# Substitutions in an antibody Fv against 1-phosphatidylinositol phosphodiesterase

The target was the PI-PLC X-box domain of *Bacillus thuringiensis* 1-phosphatidylinositol phosphodiesterase: NIPLARISIPGTHDSGTFKLQNPIKQVWGMTQEYDFRYQMDHGARIFDIRGRLTDDNTIVLHHGPLYLYVTLHEFINEAKQFLKDNPSETIIMSLKKEYEDMKGAEGSFSSTFEKNYFVDPIFLKTEGNIKLGDARGKIVLLKR

Starting Fv, numbered sequentially along each chain: VH: QVQLQESGPGLVKPSQTLSLTCSFSGFSLNNEVIRVGWIRQPSGKGLEWLAYIDHNDKKSYNPSLKSRLTISKDTSKNQVSLKITSVTAADTAVYFCARKSPNFLHYWGQGTLVTVSS VL: DIQMTQSTSSLSASVGDRVTITCRASQRIYGILAWYQQKPGKAVKLLIYYASILRSGVPSRFSGSGSGTDYTLTISSLQQEDFATYFCQQGNRYSSTFGQGTKLEIK

The predicted pose of the binder on its target:
Amino acid sequence: NIPLARISIPGTHDSGTFKLQNPIKQVWGMTQEYDFRYQMDHGARIFDIRGRLTDDNTIVLHHGPLYLYVTLHEFINEAKQFLKDNPSETIIMSLKKEYEDMKGAEGSFSSTFEKNYFVDPIFLKTEGNIKLGDARGKIVLLKR
Amino acid sequence: QVQLQESGPGLVKPSQTLSLTCSFSGFSLNNEVIRVGWIRQPSGKGLEWLAYIDHNDKKSYNPSLKSRLTISKDTSKNQVSLKITSVTAADTAVYFCARKSPNFLHYWGQGTLVTVSS
Amino acid sequence: DIQMTQSTSSLSASVGDRVTITCRASQRIYGILAWYQQKPGKAVKLLIYYASILRSGVPSRFSGSGSGTDYTLTISSLQQEDFATYFCQQGNRYSSTFGQGTKLEIK
């Protein structure tokens, strides 16, 4: 669970507050077809991303021991394209290590993410209380 | 250390079947993220993907060549093999074995030249 | 079926030059793109994957960028050992499509 006070989540303008957009459902059903953009186009903004470190310095998406045939890089690229097309929106990525490293992996899940993924300027680097204006056009990381 | 090495006949006559074997070490084909496959390069030309196979024996082939290609594996020997039927001079190339994981070819063999000639 | 086009087949440059090699996909490939280096008589070497991630051991003068259909490989200060042929590759999970290559030659 992720406290609402720690993130800015897109919602309706009329309420002055933000509501979670189906934060948990259906992310795990998106497998071989890379259906992340479809979900973003249909209102999903919070994605529960679970990965495994490979022996070639990449993170691949898993559900327990099952490889989902999609990579973290592919998810991030879908989010980047969505945010380019919709610059007022925000994507929230909850990231967790799900499965043991492939034999031969040289770093850690955390250090690989920092080195190869979090360096992308699409990620919001602001620490502390995050305001919607700071998060527009960005991916907000919720690292677990 | 991951290594791949191709072996093949060197010379094949037209209309015959070309058989290639890739022997690899430093990993086993027992991980769903990894595929092993074949890429070729005619002299002075670009790279053309031929086929991949994974540990579950799932296979993919270049559609333009699919009717002539068969990829197979022997997991106990750490080998992947390719057959190309009905070869012509257009099949003369250097043939590379490579490991794909998951989208790109991080490890390549040195390549083996196969010439199709009478 | 996705086609990868490297419009420049040959490019001449001098040591120390900044060199840019381009690659265009026939449709959006979402950054699922790699760059390879091939020298005569040598194994093909992966330089950059997912458009911008530098493979371990590759010199920092190499960088990659691009999105959608247009991608570039940049060498910021060309060295003698960088004269080679460079291929881009679209990498979906079941197939690979290569550009025709760009040969980088000594001017």
């Amino acid at each position: 669970n992720i406290p609402l006070a720690r993130i800015s989540i897109p919602g309706t303008h009329d309420s002055g507050t933000f509501k979670l957009q189906n934060p948990i459902k259906q992310v795990w059903g998106m497998t071989q077809e890379y259906d992340f953009r479809y979900q973003m186009d249909h209102g999903a903004r919070i994605f529960d991303i679970r990965g495994r470190l490979t022996d070639d310095n990449t993170i691949v998406l898993h559900h327990g021991p099952l490889y989902l045939y999609v990579t973290l890089h592919e998810f991030i690229n879908e989010a980047k394209q969505f945010l380019k097309d919709n610059p007022s929106e925000t994507i929230i990525m909850s990231l967790k290590k799900e499965y043991e490293d492939m034999k031969g992996a040289e770093g850690s899940f955390s250090s690989t993410f920092e080195k190869n993924y979090f360096v992308d300027p699409i990620f919001l680097k602001t620490e502390g209380n995050i305001k919607l204006g700071d998060a527009r056009g960005k991916i907000v990381l919720l690292k677990r | 250390q991951v290594q791949l090495q191709e072996s093949g006949p060197g010379l094949v006559k037209p209309s015959q079947t070309l058989s290639l074997t890739c022997s690899f070490s430093g990993f086993s084909l027992n991980n769903e993220v990894i595929r092993v496959g074949w890429i070729r390069q005619p002299s002075g030309k670009g790279l053309e993907w031929l086929a991949y196979i994974d540990h579950n024996d799932k296979k993919s082939y270049n559609p333009s060549l699919k009717s002539r290609l068969t990829i197979s594996k022997d997991t106990s020997k750490n080998q992947v093999s390719l057959k190309i039927t009905s070869v012509t001079a257009a099949d003369t190339a250097v043939y590379f074995c490579a490991r794909k994981s998951p989208n790109f070819l991080h490890y390549w063999g040195q390549g083996t030249l196969v010439t199709v000639s009478s | 079926d996705i086609q990868m086009t490297q419009s420049t087949s040959s490019l001449s440059a001098s040591v120390g030059d900044r060199v840019t090699i381009t690659c265009r996909a026939s449709q959006r490939i979402y950054g699922i793109l790699a760059w390879y280096q091939q020298k005569p008589g040598k194994a093909v070497k992966l330089l950059i994957y997912y458009a911008s991630i530098l493979r371990s051991g590759v010199p920092s003068r190499f960088s990659g960028s691009g999105s959608g259909t247009d991608y570039t490989l940049t060498i910021s200060s060309l060295q003698q050992e960088d004269f080679a042929t460079y291929f881009c590759q679209q990498g979906n999970r079941y197939s690979s499509t290569f550009g025709q290559g760009t040969k980088l030659e000594i001017k």

All structures and binding outcomes were computed predictions, untested by experiment.

## Heavy-chain Pro102Leu/light-chain Tyr50Thr

This mutant underperformed the parent sequence in predicted binding. Heavy-chain Pro102 (CDR-H3) had rested against target Val60 and Thr71, and light-chain Tyr50 (CDR-L2) against target Thr58, Thr71 and His73. Removing both rings may have loosened this patch, but the mutant could not be placed reliably, leaving its contacts unknown.

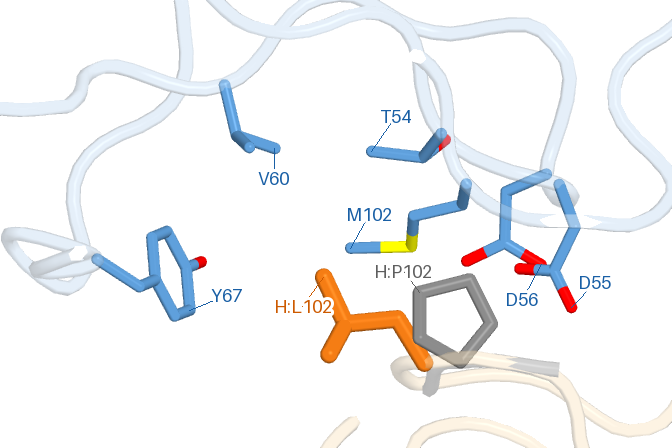
Heavy-chain Pro102Leu near target Val60 and Tyr67, with the parent overlaid on the new pose (old side chain gray, new orange, target blue). Here and below, any dashes link polar atoms that lie close in one sampled model; the text follows the consensus of the predictions, so the two can differ.

## Heavy-chain Asn31Gln/light-chain Arg93Tyr

These substitutions were predicted to strengthen binding. Heavy-chain Asn31 (CDR-H1) had only grazed target Arg52 and Met102, whereas the longer glutamine hydrogen-bonded to Arg52. At light-chain position 93 (CDR-L3), tyrosine gave up arginine's hydrogen bond to the target Tyr69 backbone but lay against both Tyr67 and Tyr69, plausibly suiting that aromatic loop. Both substitutions entered the parent sequence.

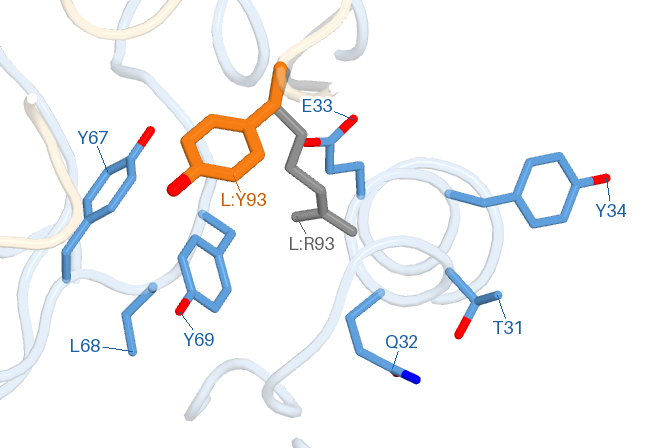
Light-chain Arg93Tyr beside target Tyr67, Leu68 and Tyr69.

## Heavy-chain Gln31Ser/light-chain Gly31Asp

When introduced together, these substitutions had little effect on modelled binding and were not retained. Heavy-chain Ser31 preserved the hydrogen bond to target Arg52. Light-chain Asp31 (CDR-L1) hydrogen-bonded to target Asn77, which glycine had scarcely reached. Loss of the salt bridge between light-chain Arg28 and target Glu78 may have offset this gain.

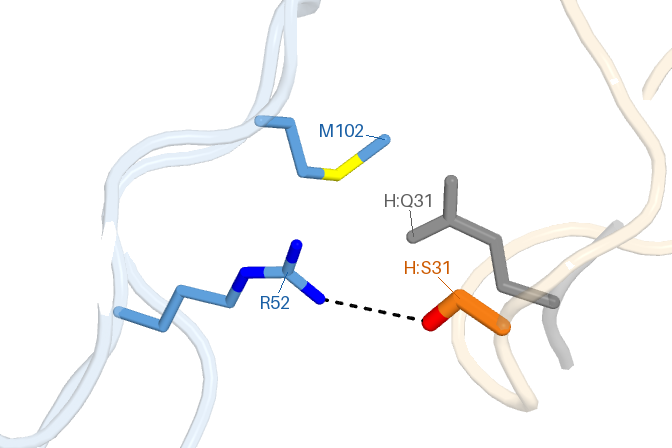
Heavy-chain Gln31Ser with target Arg52 and Met102.

## Heavy-chain Gln31Trp/light-chain Tyr50His

This pair left predicted affinity about the same. Heavy-chain Trp31 exchanged the hydrogen bond to target Arg52 for one to His62 and spread across Arg52, Thr54, Val60, His62 and Met102. Light-chain His50 hydrogen-bonded to target His73 but lost Thr58, and the salt bridge to target Glu78 again disappeared. Gains and losses may have cancelled, and neither substitution was kept.

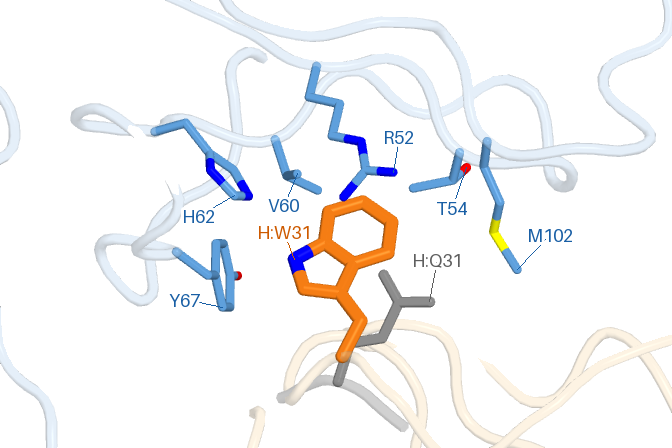
Heavy-chain Gln31Trp with target Arg52, Val60 and His62.

## Heavy-chain Phe104His/light-chain Ile32Tyr

The computed outcome for target engagement was an improvement, and both substitutions were carried forward. Light-chain Ile32 (CDR-L1) had simply touched target Glu74; tyrosine contacted and hydrogen-bonded to both Thr71 and Glu74. The pose shifted, and heavy-chain Tyr107 gained a hydrogen bond to target Asp56. Heavy-chain position 104 (CDR-H3) made no stable contact before or after. A better polar match by tyrosine was therefore plausible, although an indirect effect of histidine could not be excluded.

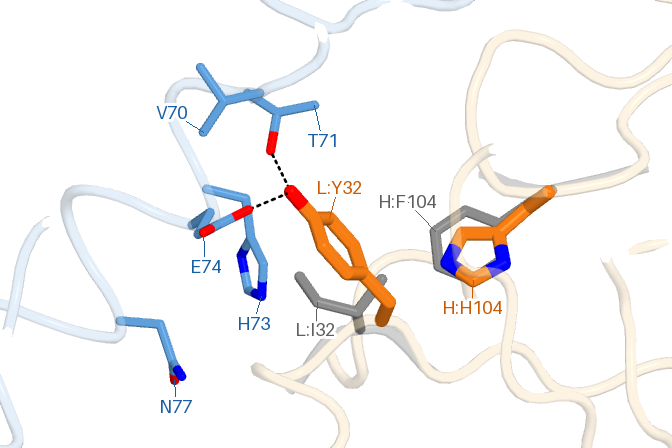
Light-chain Ile32Tyr and heavy-chain Phe104His with target Thr71, His73 and Glu74.

## Light-chain Tyr93Arg

This mutant was expected to bind more weakly than the parent sequence. Arginine regained the hydrogen bond to the target Tyr69 backbone and reached Trp28, but lost Tyr67. Light-chain contacts with target Glu78 also disappeared. This reversion isolated position 93 and supported keeping tyrosine, probably for its aromatic packing.

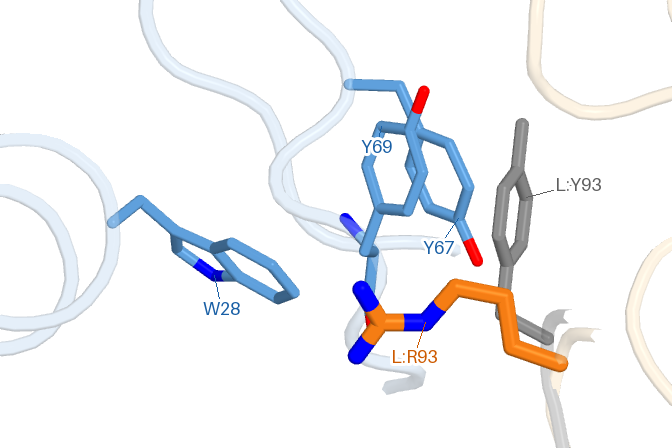
Light-chain Tyr93Arg with target Trp28, Tyr67 and Tyr69.

## Light-chain Tyr50Gln

This mutant slightly outperformed the parent sequence in predicted binding and replaced it. Tyrosine had lain against target Thr58 and His73. Glutamine kept the His73 contact and added hydrogen bonds to target Tyr117 and, through its own backbone, to His73. These polar interactions apparently just outweighed the loss of the ring.

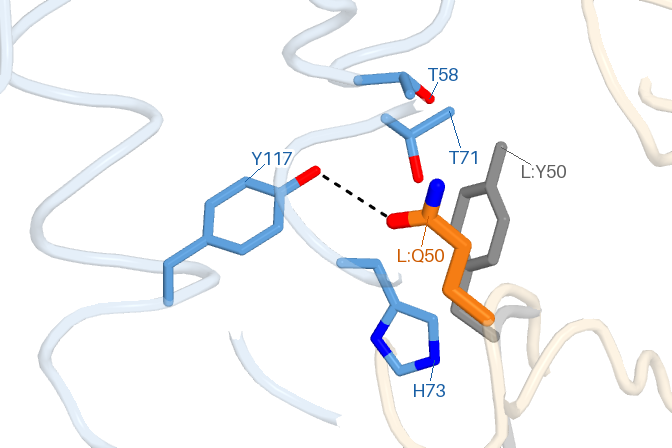
Light-chain Tyr50Gln with target Thr58, His73 and Tyr117.

## Light-chain Tyr94Phe

This substitution was predicted to leave binding essentially unchanged and was not adopted. Light-chain Tyr94 (CDR-L3) had no persistent target contact, whereas phenylalanine met target Gly29 and Met30. New hydrogen bonds also formed elsewhere, so the contacts did not explain the lack of benefit.

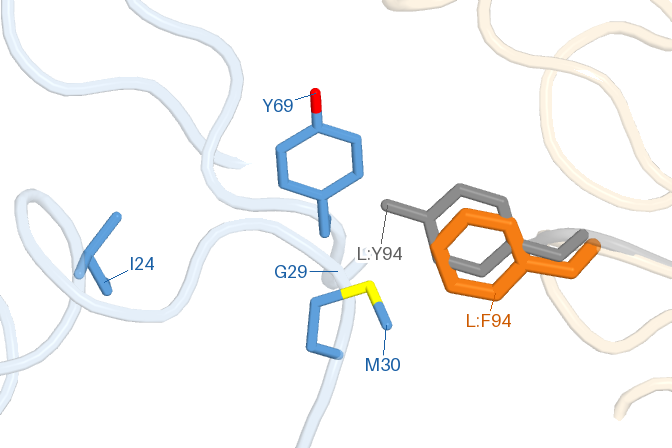
Light-chain Tyr94Phe near target Gly29 and Met30.

## Heavy-chain His106Arg/light-chain Gly31Asn

When introduced into the parent sequence, this pair greatly impaired modelled binding. Heavy-chain His106 (CDR-H3) had rested on target Asp56; arginine instead hydrogen-bonded to the Asp55 backbone. Light-chain Asn31 lost the bond that glycine's backbone had made to target His73. The pose shifted, breaking the heavy-chain Gln31 hydrogen bond to target Arg52 and the heavy-chain Arg99 salt bridge to target Asp56. Either larger side chain could have displaced the Fv, and both were discarded.

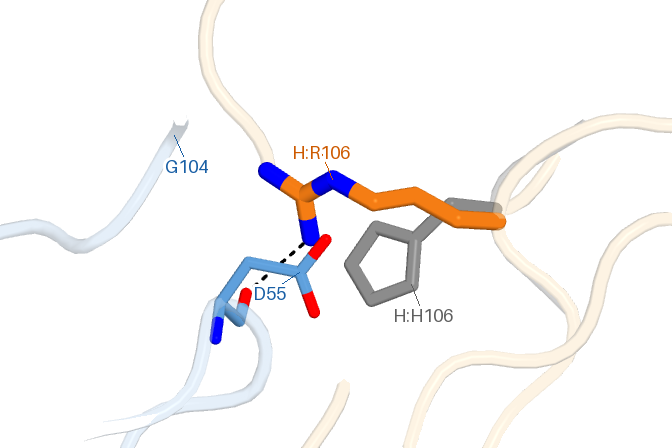
Heavy-chain His106Arg near target Asp55 and Gly104, with the parent overlaid on the new pose.

## Heavy-chain Val33Ile/Lys58Glu

These substitutions kept predicted affinity level and were not retained. Heavy-chain Ile33 (CDR-H1) maintained valine's contact with target Tyr67 but not with Met102. Heavy-chain position 58 (CDR-H2) had no stable target contact with either side chain, which may explain why charge reversal was tolerated.

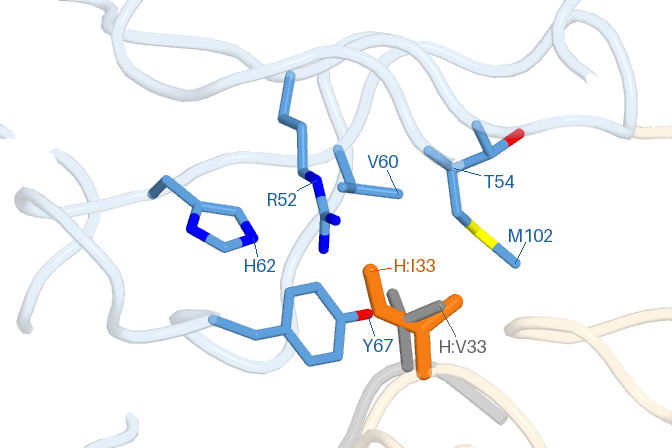
Heavy-chain Val33Ile with target Val60, Tyr67 and Met102.

## Light-chain Tyr32Ile/Tyr93Arg

The predicted outcome of this double reversion was a loss of binding strength, so both tyrosines stayed. Light-chain Ile32 still touched target Glu74 but lacked the hydrogen bonds to Thr71 and Glu74. Light-chain Arg93 formed backbone-directed hydrogen bonds and a salt bridge to target Glu74, yet left Tyr67 and approached the like-charged Lys19. Because Tyr93Arg alone had been unfavorable, the share due to Tyr32Ile remained unresolved.

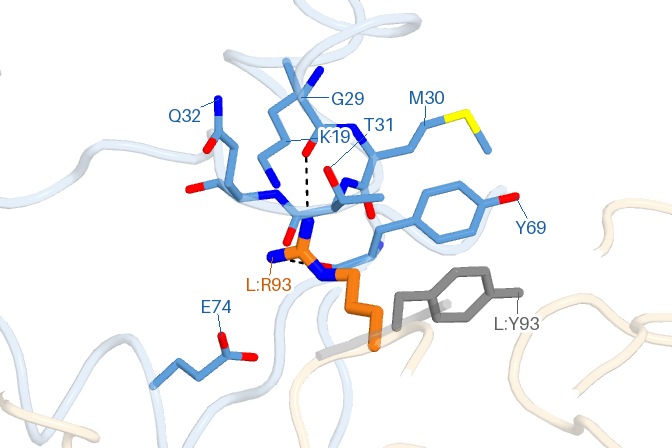
Light-chain Tyr93Arg with target Lys19, Tyr69 and Glu74.

## Heavy-chain Pro102Met

Binding of this mutant was expected to be far weaker than that of the parent sequence. Proline had contacted target Val60 and Tyr67; methionine lay against Thr54, Thr58 and Val60. Light-chain hydrogen bonds to target His73 and Asn57 were also lost. Proline was retained, and its ring may have held CDR-H3 in a shape that a flexible side chain could not support.

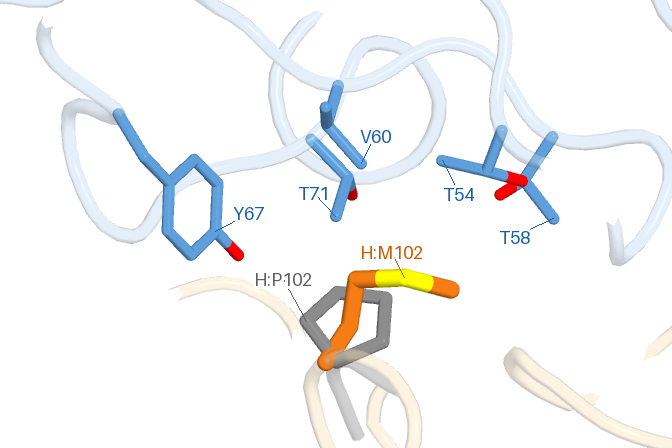
Heavy-chain Pro102Met with target Thr54, Thr58, Val60 and Tyr67.

## Heavy-chain Glu32Val

This mutant roughly matched the parent sequence in predicted binding and was not adopted. Heavy-chain Glu32 (CDR-H1) had contacted target Tyr67 and Tyr69, hydrogen-bonding to the latter. Valine kept only the Tyr67 contact, suggesting that the bond contributed little or was offset by a new one between light-chain Ser67 and target Gln81.

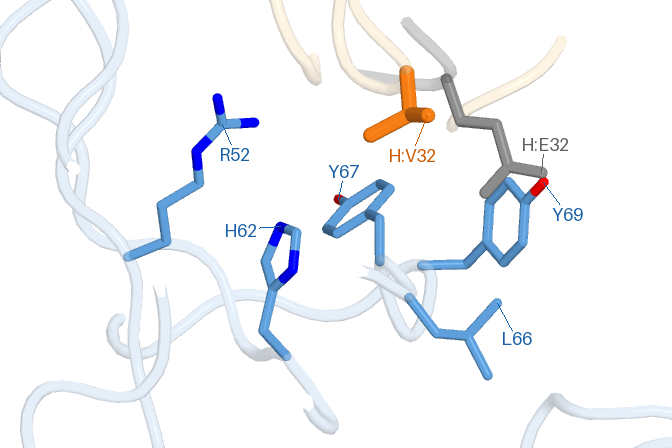
Heavy-chain Glu32Val with target Tyr67 and Tyr69.

## Heavy-chain Arg99His/Pro102Ala

These substitutions were predicted to weaken binding and were discarded. Heavy-chain Arg99 (CDR-H3) had formed salt bridges with target Asp55 and Asp56, whereas the shorter, largely neutral histidine only hydrogen-bonded to Asp55. Heavy-chain Ala102 traded target Val60 and Tyr67 for contact with Thr58 and a backbone hydrogen bond to Asp56. Lost charge, lost proline rigidity or both could have been responsible.

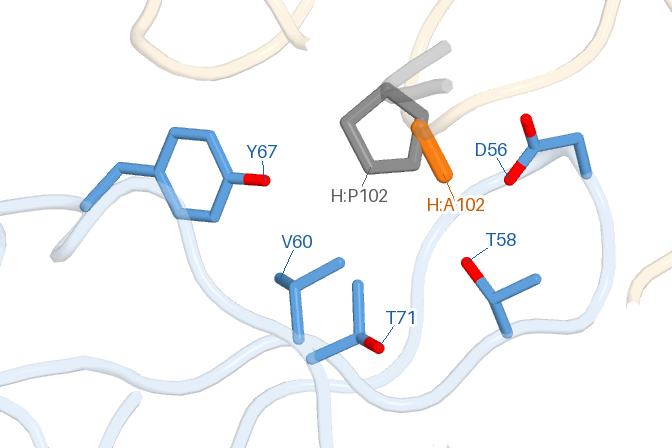
Heavy-chain Pro102Ala with target Asp56, Thr58, Val60 and Tyr67.

## Final sequence and target preferences

The best design combined heavy-chain Asn31Gln/Phe104His with light-chain Ile32Tyr/Tyr50Gln/Arg93Tyr. Its interface was modelled with confidence, and its predicted binding was far better than that of the starting Fv.

Final sequence: VH: QVQLQESGPGLVKPSQTLSLTCSFSGFSLNQEVIRVGWIRQPSGKGLEWLAYIDHNDKKSYNPSLKSRLTISKDTSKNQVSLKITSVTAADTAVYFCARKSPNHLHYWGQGTLVTVSS VL: DIQMTQSTSSLSASVGDRVTITCRASQRIYGYLAWYQQKPGKAVKLLIYQASILRSGVPSRFSGSGSGTDYTLTISSLQQEDFATYFCQQGNYYSSTFGQGTKLEIK

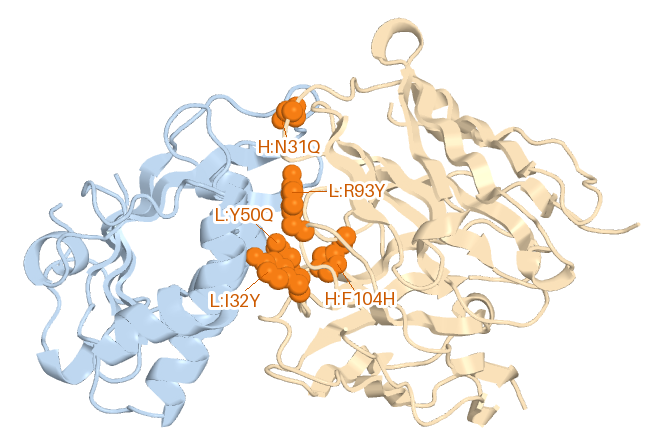
The final complex, with the target pale blue, the Fv pale orange and side chains differing from the start as orange spheres.

On the heavy chain, the predictions favored a positive charge at position 99 facing target Asp55 and Asp56, supported by hydrogen bonds from heavy-chain Ser101 and Tyr107. They also favored proline at position 102, against target Val60 and Tyr67. Heavy-chain positions 31 to 33 were more permissive, and extra contacts did not reliably help.

On the light chain, they favored tyrosine over arginine at position 93, beside target Tyr67 and Tyr69, and slightly favored a polar glutamine at position 50, beside target His73 and Tyr117. A hydrogen-bonding ring at position 32 appeared to suit target Thr71 and Glu74, although it was never tested alone.

The predictions argued against replacing heavy-chain Pro102 and, on evidence from paired substitutions only, against removing the charge of heavy-chain Arg99 or enlarging heavy-chain His106 and light-chain Gly31 together.